# Substitutions in a minibinder against a thioesterase domain-containing protein

The starting design is a 64-residue minibinder that lays two helices against its target, a thioesterase domain-containing protein from Trichosporonaceae. Every structure and binding effect described here is computed, and none has been measured.

Target sequence: MATMTPSTRDDIENFKRLVQHAPFGAGLALNIAPYATDPIPPLNLRGGRNAEGWRAVYEGVVQPEWGNPMGAMHGAAVAWVVDTCTSAAIVALHTPEFWGPPMTGGVSLTLDTSFFNAAPVGTKIRILVTMERLSPTLANLRCDITEWDTGRRLSSGTHCKTWRPAPSKDKAKA

Starting binder: MKRRISERELEEAIDEFSFVHFVKHGKPASDEELEDDVRKYLRAYGFERSADLEEQIRELVRRR

The predicted pose of the binder on its target:
């Protein structure tokens, strides 16, 4: 695995621009930032990127506003993090050939989460996004959330996104 | 096997390429950059190309 490089100020501003586009989750967005990524792969011969295995890390500290009644990170906040951080990976890897409209995020086909340990308010979390599989019309990403200092597993999720398929019409033959 | 892109689909592509460019660079794409992105998209997805479509792309990008 290649060594990740620290996220730059530009990476942080890019993430802010992405998440500030929509009002949902603003309290979460203010307290999550890019930390490090693998180098962006070069364009391949088809205009996409050979990005299977590519990783990005985000950081955050669980805020009171993210809490469930027990004072730990709410399951819905975990789902938002999975959705948002995997979507940021999509934008970072995007080319006009991968992915076509609606390219700013595609459409979520599945979004799932699994929970292993509670993340109390004040916990520093490490959010690891991995690009597991991609094609011109599909992206499968994994998100693993761990306690920063210990590596203790807190939650995980997957996100499958889809885009409109390339046109192929029998009408063109008639 | 080629299909024709609608004006609405073309406007959508232009808007989305413009947004992605803004996210990545913090400034608007030039007209030429957007036109180039659209052409790459049309080629990659097998849309019919014509002189009329080229002029339509230029006009829609200019008006955005």
């Amino acid at each position: 695995m290649a060594t990740m490089t620290p996220s730059t100020r530009d990476d942080i501003e890019n993430f802010k621009r992405l998440v500030q586009h929509a009002p949902f989750g603003a309290g979460l967005a203010l307290n999550i930032a890019p930390y490090a990524t693998d180098p962006i792969p070069p364009l391949n011969l088809r205009g996409g990127r050979n990005a299977e295995g590519w990783r990005a890390v985000y950081e955050g500290v669980v805020q009171p506003e993210w809490g469930n009644p027990m004072g730990a990170m709410h399951g819905a906040a975990v789902a938002w993090v999975v959705d948002t951080c995997t979507s940021a990976a999509i934008v970072a890897l995007h080319t006009p050939e991968f992915w076509g409209p609606p390219m700013t995020g595609g459409v979520s086909l599945t979004l799932d989460t699994s929970f292993f340990n509670a993340a109390p308010v004040g916990t520093k979390i490490r959010i690891l996004v991995t690009m597991e599989r991609l094609s011109p019309t599909l992206a499968n990403l994994r998100c693993d959330i761990t306690e920063w200092d210990t590596g203790r597993r807190l939650s995980s999720g997957t996100h499958c996104k889809t885009w409109r398929p390339a046109p192929s019409k029998d009408k063109a033959k008639a | 096997m080629k299909r024709r892109i609608s004006e609405r689909e073309l406007e959508e592509a232009i808007d989305e390429f413009s947004f992605v460019h803004f996210v990545k660079h913090g400034k608007p794409a030039s007209d030429e950059e957007l036109e180039d992105d659209v052409r790459k998209y049309l080629r990659a997805y097998g849309f019919e190309r014509s002189a009329d479509l080229e002029e339509q792309i230029r006009e829609l990008v200019r008006r955005r």

Binder helix 1 does two jobs. Its F19, F22, V23 and K24 meet a helical patch of the target that includes N14, R17, L18, H21 and V91, while its E16, F17 and V20 rest on the loop running from target H94 to T104. Helix 2 follows the same loop with D37, K40, Y41, A44 and Y45, and Y45 also reaches target P165 to P167.

Each mutant carries two substitutions in the binder and is compared with the current lead, which at first is the starting design.

## Y45N+F47Y

Y45, in helix 2, hydrogen-bonds to the backbone of target G100 and packs against P165 to P167. F47, in a binder loop, has no steady contact. The mutant ranks about level with the lead, which stays in place. N45 only grazes target E97, and Y47 only grazes R164. Giving up the tyrosine's contacts at so little cost suggests they are dispensable, unless Y47 compensates.

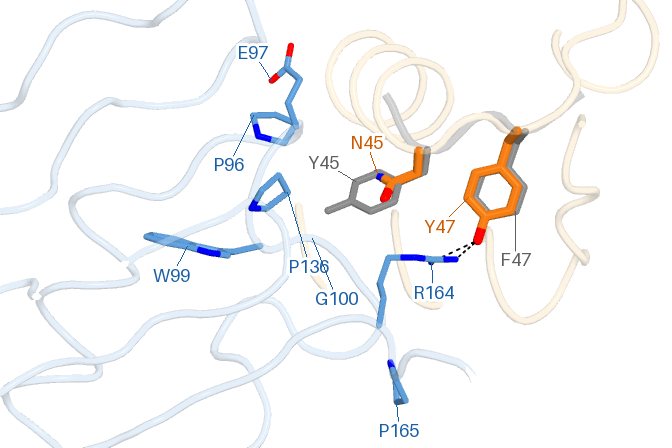
Y45N+F47Y near target E97, G100, R164 and P165, with old side chains gray, new ones orange and target residues blue. The close-ups each come from a single predicted structure, whose polar contacts are dashed; only those that persist from model to model count as bonds in the text.

## K40Y+Y41F

These neighbors in helix 2 share the target loop, K40 lying against P96 and E97, and Y41 against G100 and P101. The mutant is predicted to bind far worse, and it cannot be placed reliably on the target. Removing a positive charge beside E97 could be responsible, as could removing the hydroxyl of Y41.

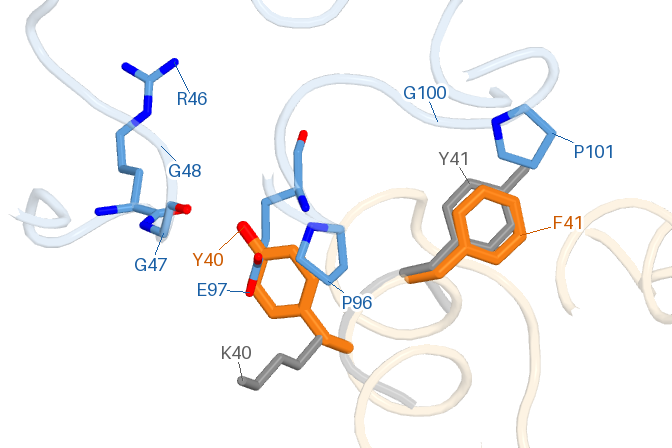
K40Y+Y41F overlaid on the earlier design's pose, near target P96, E97, G100 and P101.

## F17M+V23I

In helix 1, F17 touches target H94, P96 and M103. V23 sits among target N14, L18 and V91, with a backbone hydrogen bond to R17. By the score, this mutant is far inferior, and its position on the target is uncertain. Both substitutions stay hydrophobic, so shape may matter: methionine lacks a flat ring to lay against proline, and isoleucine needs more room than valine.

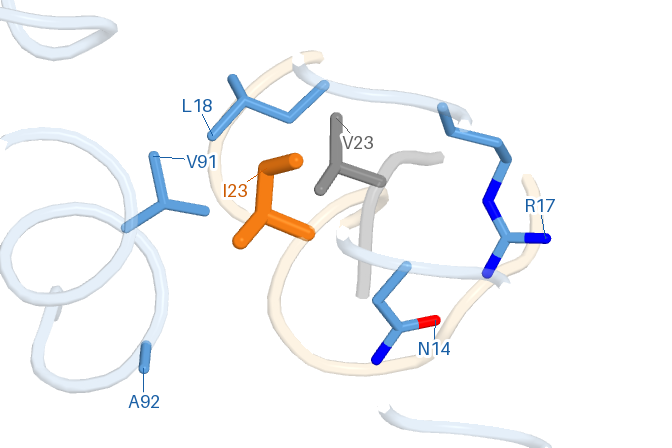
V23I overlaid on the earlier design's pose, among target N14, R17, L18 and V91.

## A13I+K40F

A13, in helix 1, lightly brushes target P101 and M103, while K40 rests on P96 and E97. The pair ranks far lower and yields no dependable binding mode. An aromatic ring again replaces the lysine's charge near an acidic residue, though a branched side chain at 13 might also crowd the target loop.

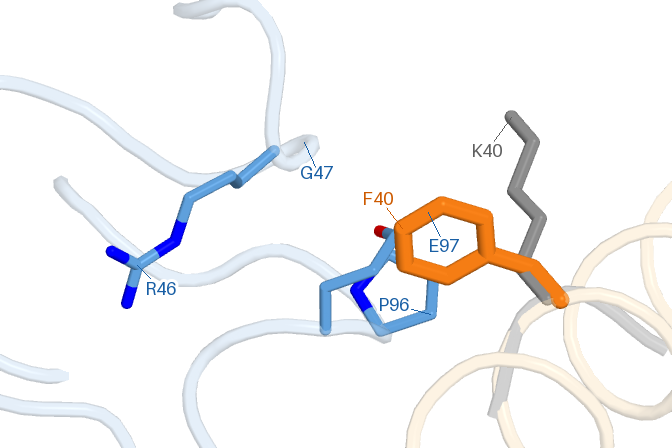
K40F overlaid on the earlier design's pose, beside target P96 and E97.

## E16D+Y41W

E16, in helix 1, packs along target P102 to T104 and hydrogen-bonds to the backbone of M103 and T104. Y41 covers target G100 and P101. Predicted binding is worse, with no trustworthy placement. Aspartate may be too short to reach the same backbone groups, or tryptophan too wide for the tyrosine's place.

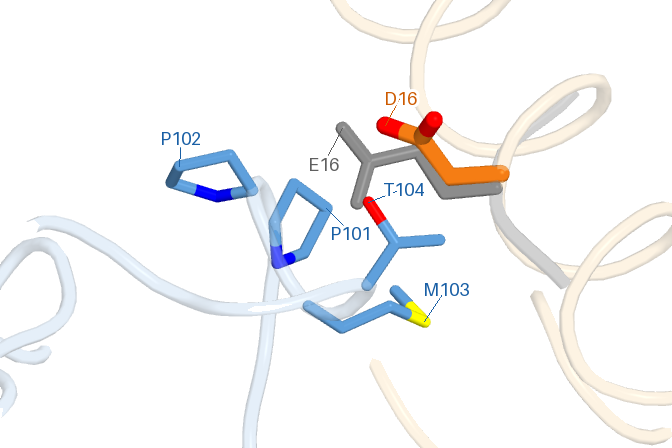
E16D overlaid on the earlier design's pose, beside target P101 to T104.

## F22N+Y41S

F22, in helix 1, lies against target R17 and bonds to it through its own backbone, while Y41 lies on G100 and P101. This mutant ranks lower than the lead, and how it would dock is unclear. Two aromatic rings give way to small polar groups, which probably leaves less surface to bury against arginine and proline.

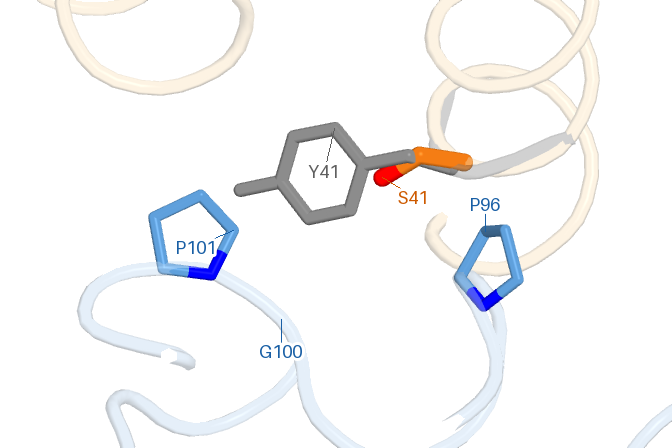
Y41S overlaid on the earlier design's pose, near target P96, G100 and P101.

## E16L+Y41E

The substitutions replace E16, with its hydrogen bonds to target M103 and T104, and Y41, with its packing on G100 and P101. The result is far inferior by the score, and no convincing complex emerges. Leucine cannot make those side-chain bonds, and glutamate seems a poor partner for a nonpolar patch. The two effects cannot be separated.

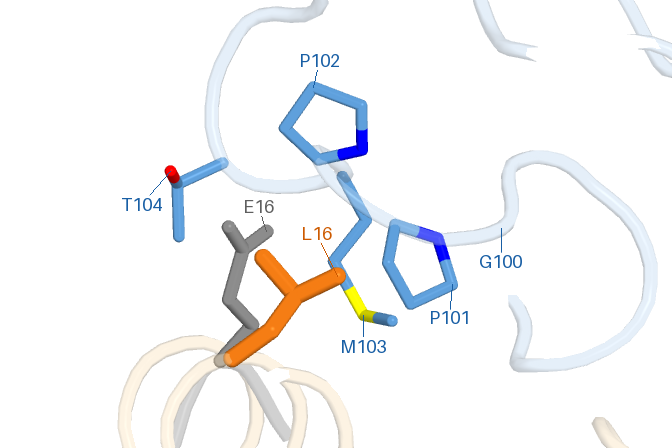
E16L overlaid on the earlier design's pose, beside target G100 to T104.

## F17Y+K24E

F17 packs against target H94, P96 and M103. K24, also in helix 1, touches target V91 and A92 and hydrogen-bonds to N14 and the backbone of V91 and H94. The mutant is predicted to bind much worse and has no reliable pose. Glutamate cannot donate hydrogen bonds to backbone carbonyls as lysine can, a plausible cause, although the added hydroxyl at 17 may contribute.

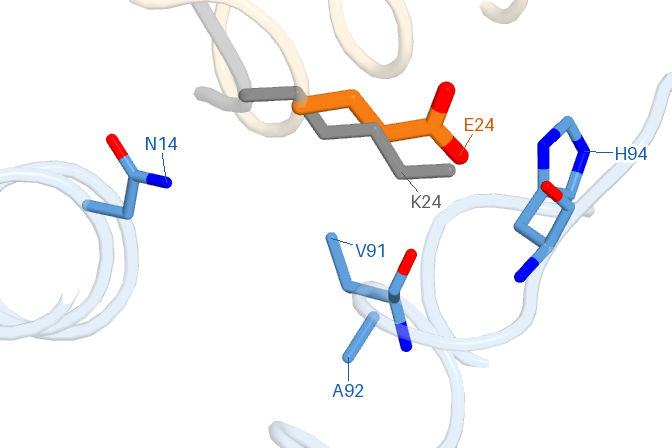
K24E overlaid on the earlier design's pose, near target N14, V91, A92 and H94.

## E16G+F22W

E16 packs on target P102 to T104 and makes backbone-directed hydrogen bonds there, while F22 rests on target R17. The mutant ranks far higher and becomes the current lead, carrying both substitutions forward.

G16 only skims target P101 and T104. W22 keeps both the packing and the backbone bond to target R17. Elsewhere, binder R3 leaves target P167, and Y45 loses G100 and A166. These contacts do not explain the gain. Glycine may spare the cost of burying a charge, or the larger ring may cover the arginine better. Either way, the hydrogen bonds of E16 are not essential in this pairing.

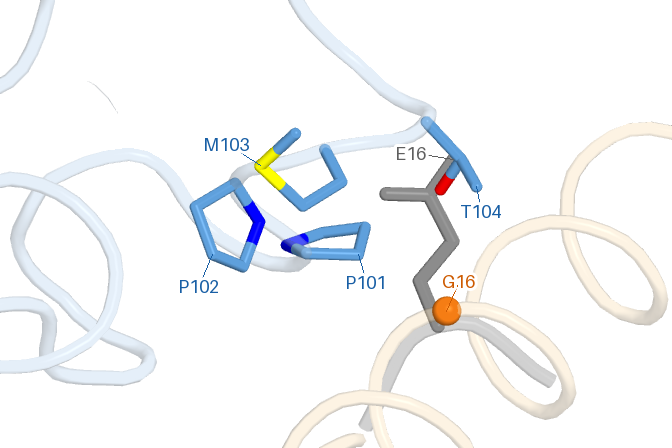
E16G beside target P101, P102, M103 and T104.

## H25D+A44W

H25, in helix 1, makes only glancing contact with target R17, and A44, in helix 2, sits against E97. Compared with the new lead, predicted binding is far worse, and the docking is uncertain. Aspartate might be expected to suit a nearby arginine, so suspicion falls on tryptophan filling an alanine-sized space, but neither is tested alone.

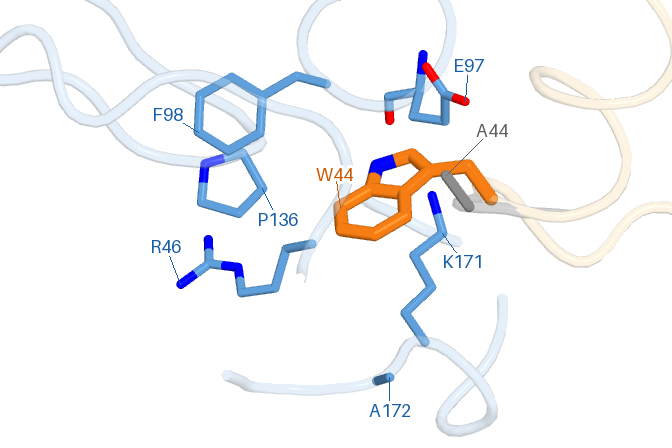
A44W near target R46, E97 and F98.

## A13K+K40N

A13 now brushes only target P101, and K40 still lies on P96 and E97. This mutant is far inferior by the score and finds no well-defined position. Asparagine lacks both the lysine's charge and its long nonpolar stem, which may matter here. The long, charged newcomer at 13 could also be at fault.

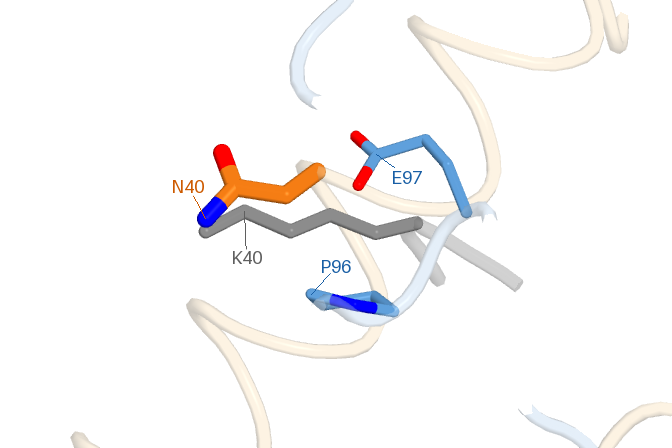
K40N beside target P96 and E97.

## R3K+K40Y

R3, in a loop near the binder's N terminus, packs on target P165, and K40 on P96 and E97. The mutant ranks much lower, again without a credible pose. R3K preserves charge, and K40Y has now fared poorly with two different partners. That points toward a need for lysine at 40, without proving it.

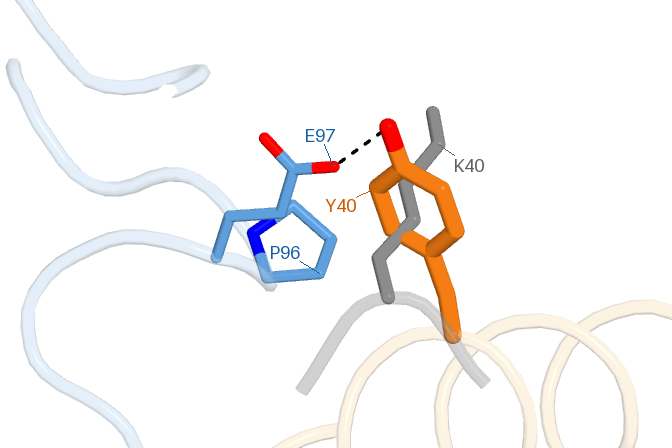
K40Y beside target P96 and E97.

## E9P+G16Y

Both helix 1 residues make slight contact, E9 with target R164 and G16 with P101 and T104. The pair is predicted to bind far worse. The binder shifts, with its P9 on target P167, Y16 spread over H94, G100, P101 and M103 to G105, and F47 reaching S168. Meanwhile, Y41 loses target G100, and Y45 loses its bond to the P136 backbone. Tyrosine may wedge the binder out of position, or proline may distort the helix. New contacts alone do not ensure a higher rank.

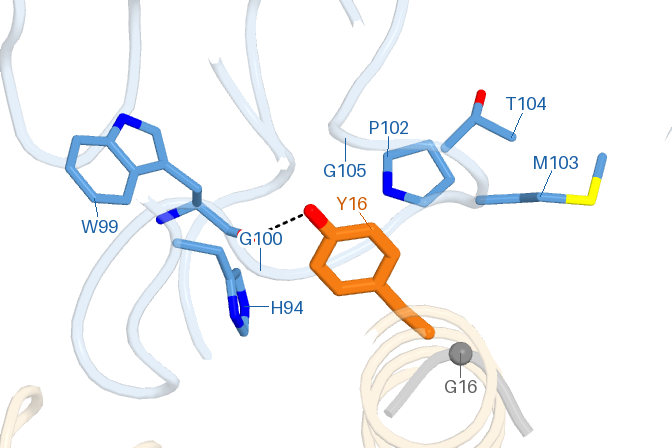
G16Y among target H94, G100 and P102 to G105.

## F19Y+A44R

F19, in helix 1, packs against target L18 and H21, and A44 against E97. By the score the mutant is much inferior, and its placement is unresolved. A hydroxyl may be unwelcome beside the leucine. Arginine could in principle pair with target E97 but, like tryptophan, may be too large for position 44.

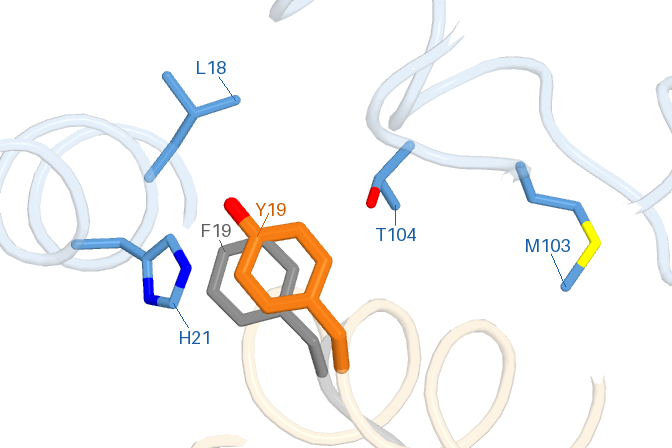
F19Y near target L18, H21, M103 and T104.

## V20L+Y45N

V20, in helix 1, touches target H94 and P102. In the current lead, Y45 packs on target R164 and P165 and hydrogen-bonds to the backbone of W99 and P136. The mutant is predicted to bind better and becomes the lead, with both substitutions retained.

The binder settles into a shifted pose. L20 meets target H94, P101 and T104, while N45 bonds to the E97 backbone and packs on W163 and P165. Binder Y41 gains target P102 and W163, and E9 gains A166, though F19 loses L18 and K24 loses V91 and A92. Leucine's longer reach and asparagine's compact polar group may together seat the binder better on the loops. Y45N brought no gain alongside F47Y in the starting design, so any benefit may depend on context.

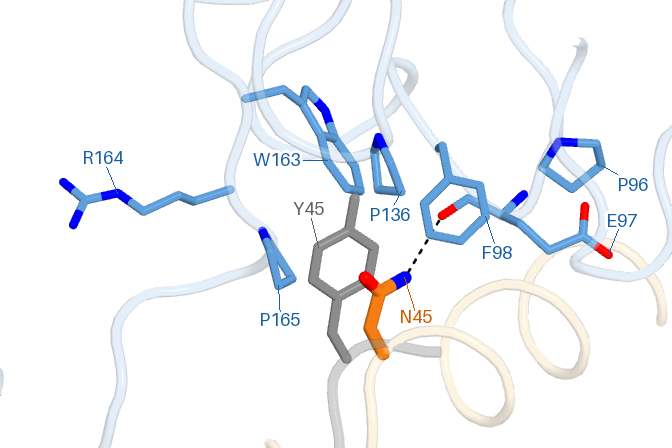
Y45N among target E97, F98, W163 and P165.

## E9R+L20V

E9 now packs on target A166, and L20 on H94, P101 and T104. This mutant ranks far below the lead. The pose moves: R9 lands on target P101, and V20 keeps H94 and T104 but not P101. Binder A13, F17 and F19 pick up target P101, H94 and L18 respectively, yet F17 loses P101, and Y41 loses P102 and W163. Leucine may help hold the lead's arrangement, though the charge reversal at 9 could equally disturb it.

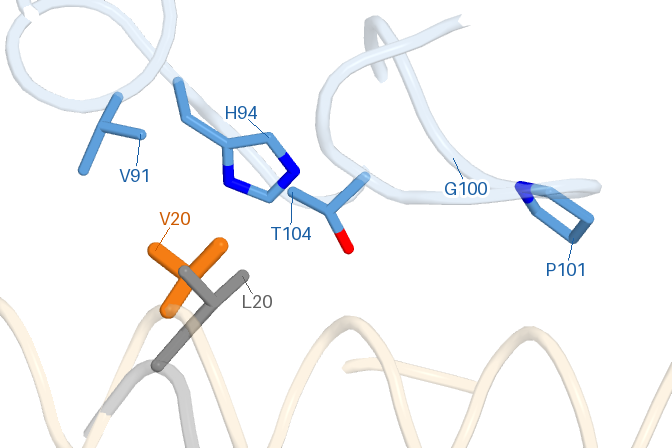
L20V near target V91, H94, P101 and T104.

## R3F+L20K

R3 now hydrogen-bonds to the backbone of target A166, and L20 nestles among H94, P101 and T104. Predicted binding is far worse, and no clear pose remains. Phenylalanine cannot supply that hydrogen bond, and lysine puts a charge where a hydrophobic side chain packed. Either could account for the drop.

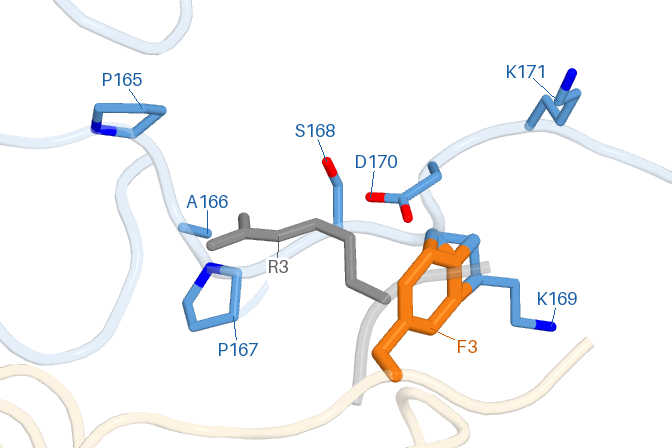
R3F near target P165, A166, P167 and S168.

## R3E+F47L

Both binder loop residues hold the same target segment, R3 by bonding to the A166 backbone and F47 by packing on P165 and A166. The mutant is far inferior by the score. In a shifted pose, E3 rests on target P167, which L47 scarcely reaches. Binder F17 gains target H94, and L20 and K24 gain V91, but E9 loses A166, L20 loses P101 and Y41 loses P102. Weakening the hold around target A166 probably lets the binder slide.

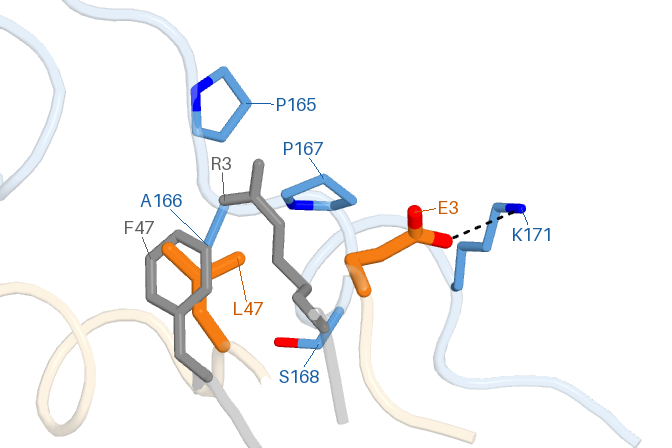
R3E+F47L near target P165 to S168.

## What this target asks of a binder

The best design overall is E16G+V20L+F22W+Y45N, which ranks far higher than the start and has a confidently predicted interface.

Final binder: MKRRISERELEEAIDGFSFLHWVKHGKPASDEELEDDVRKYLRANGFERSADLEEQIRELVRRR

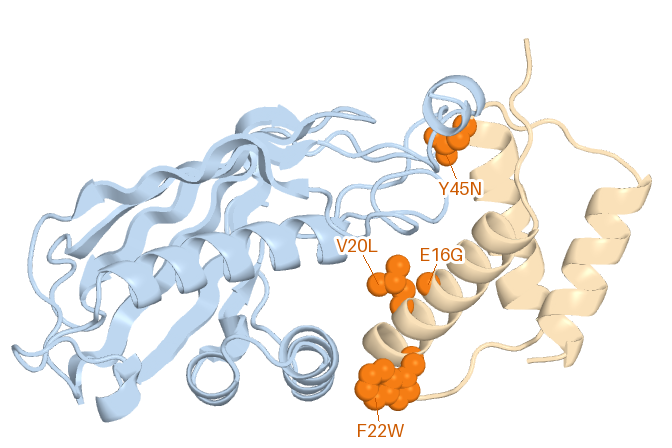
The whole final complex, with the target pale blue, the binder pale orange and side chains that differ from the start as orange spheres.

Because substitutions always come in pairs, preferences at single positions remain inferences. At the target's helical patch, the predictions favor binder W22 against R17, F19 against H21, a compact V23 beside L18, and K24 against H94. The backbone of binder residues 22 to 24 supplies hydrogen bonds to target R17 and N14.

Along the target's proline-rich loop from H94 to T104, they favor nonpolar packing from binder F17 and L20, with glycine at 16. On helix 2, D37 rests on target P96, K40 offers a long, positive side chain beside E97, a small A44 fits against E97 and F98, and N45 bonds to the E97 backbone. Binder Y41 bridges target P102 to W163, P165 and A166, a region also held by binder R3, E9 and F47.

The predictions argue against replacing binder K40 or Y41, since every mutant that does so ranks lower. They also disfavor mutants with bulk at 13 or 44, tyrosine at 16, a charge at 20, an acid at 24, proline or arginine at 9, or the loss of R3. Overall, they favor side chains sized to fit the target's loops over ones that simply add contacts.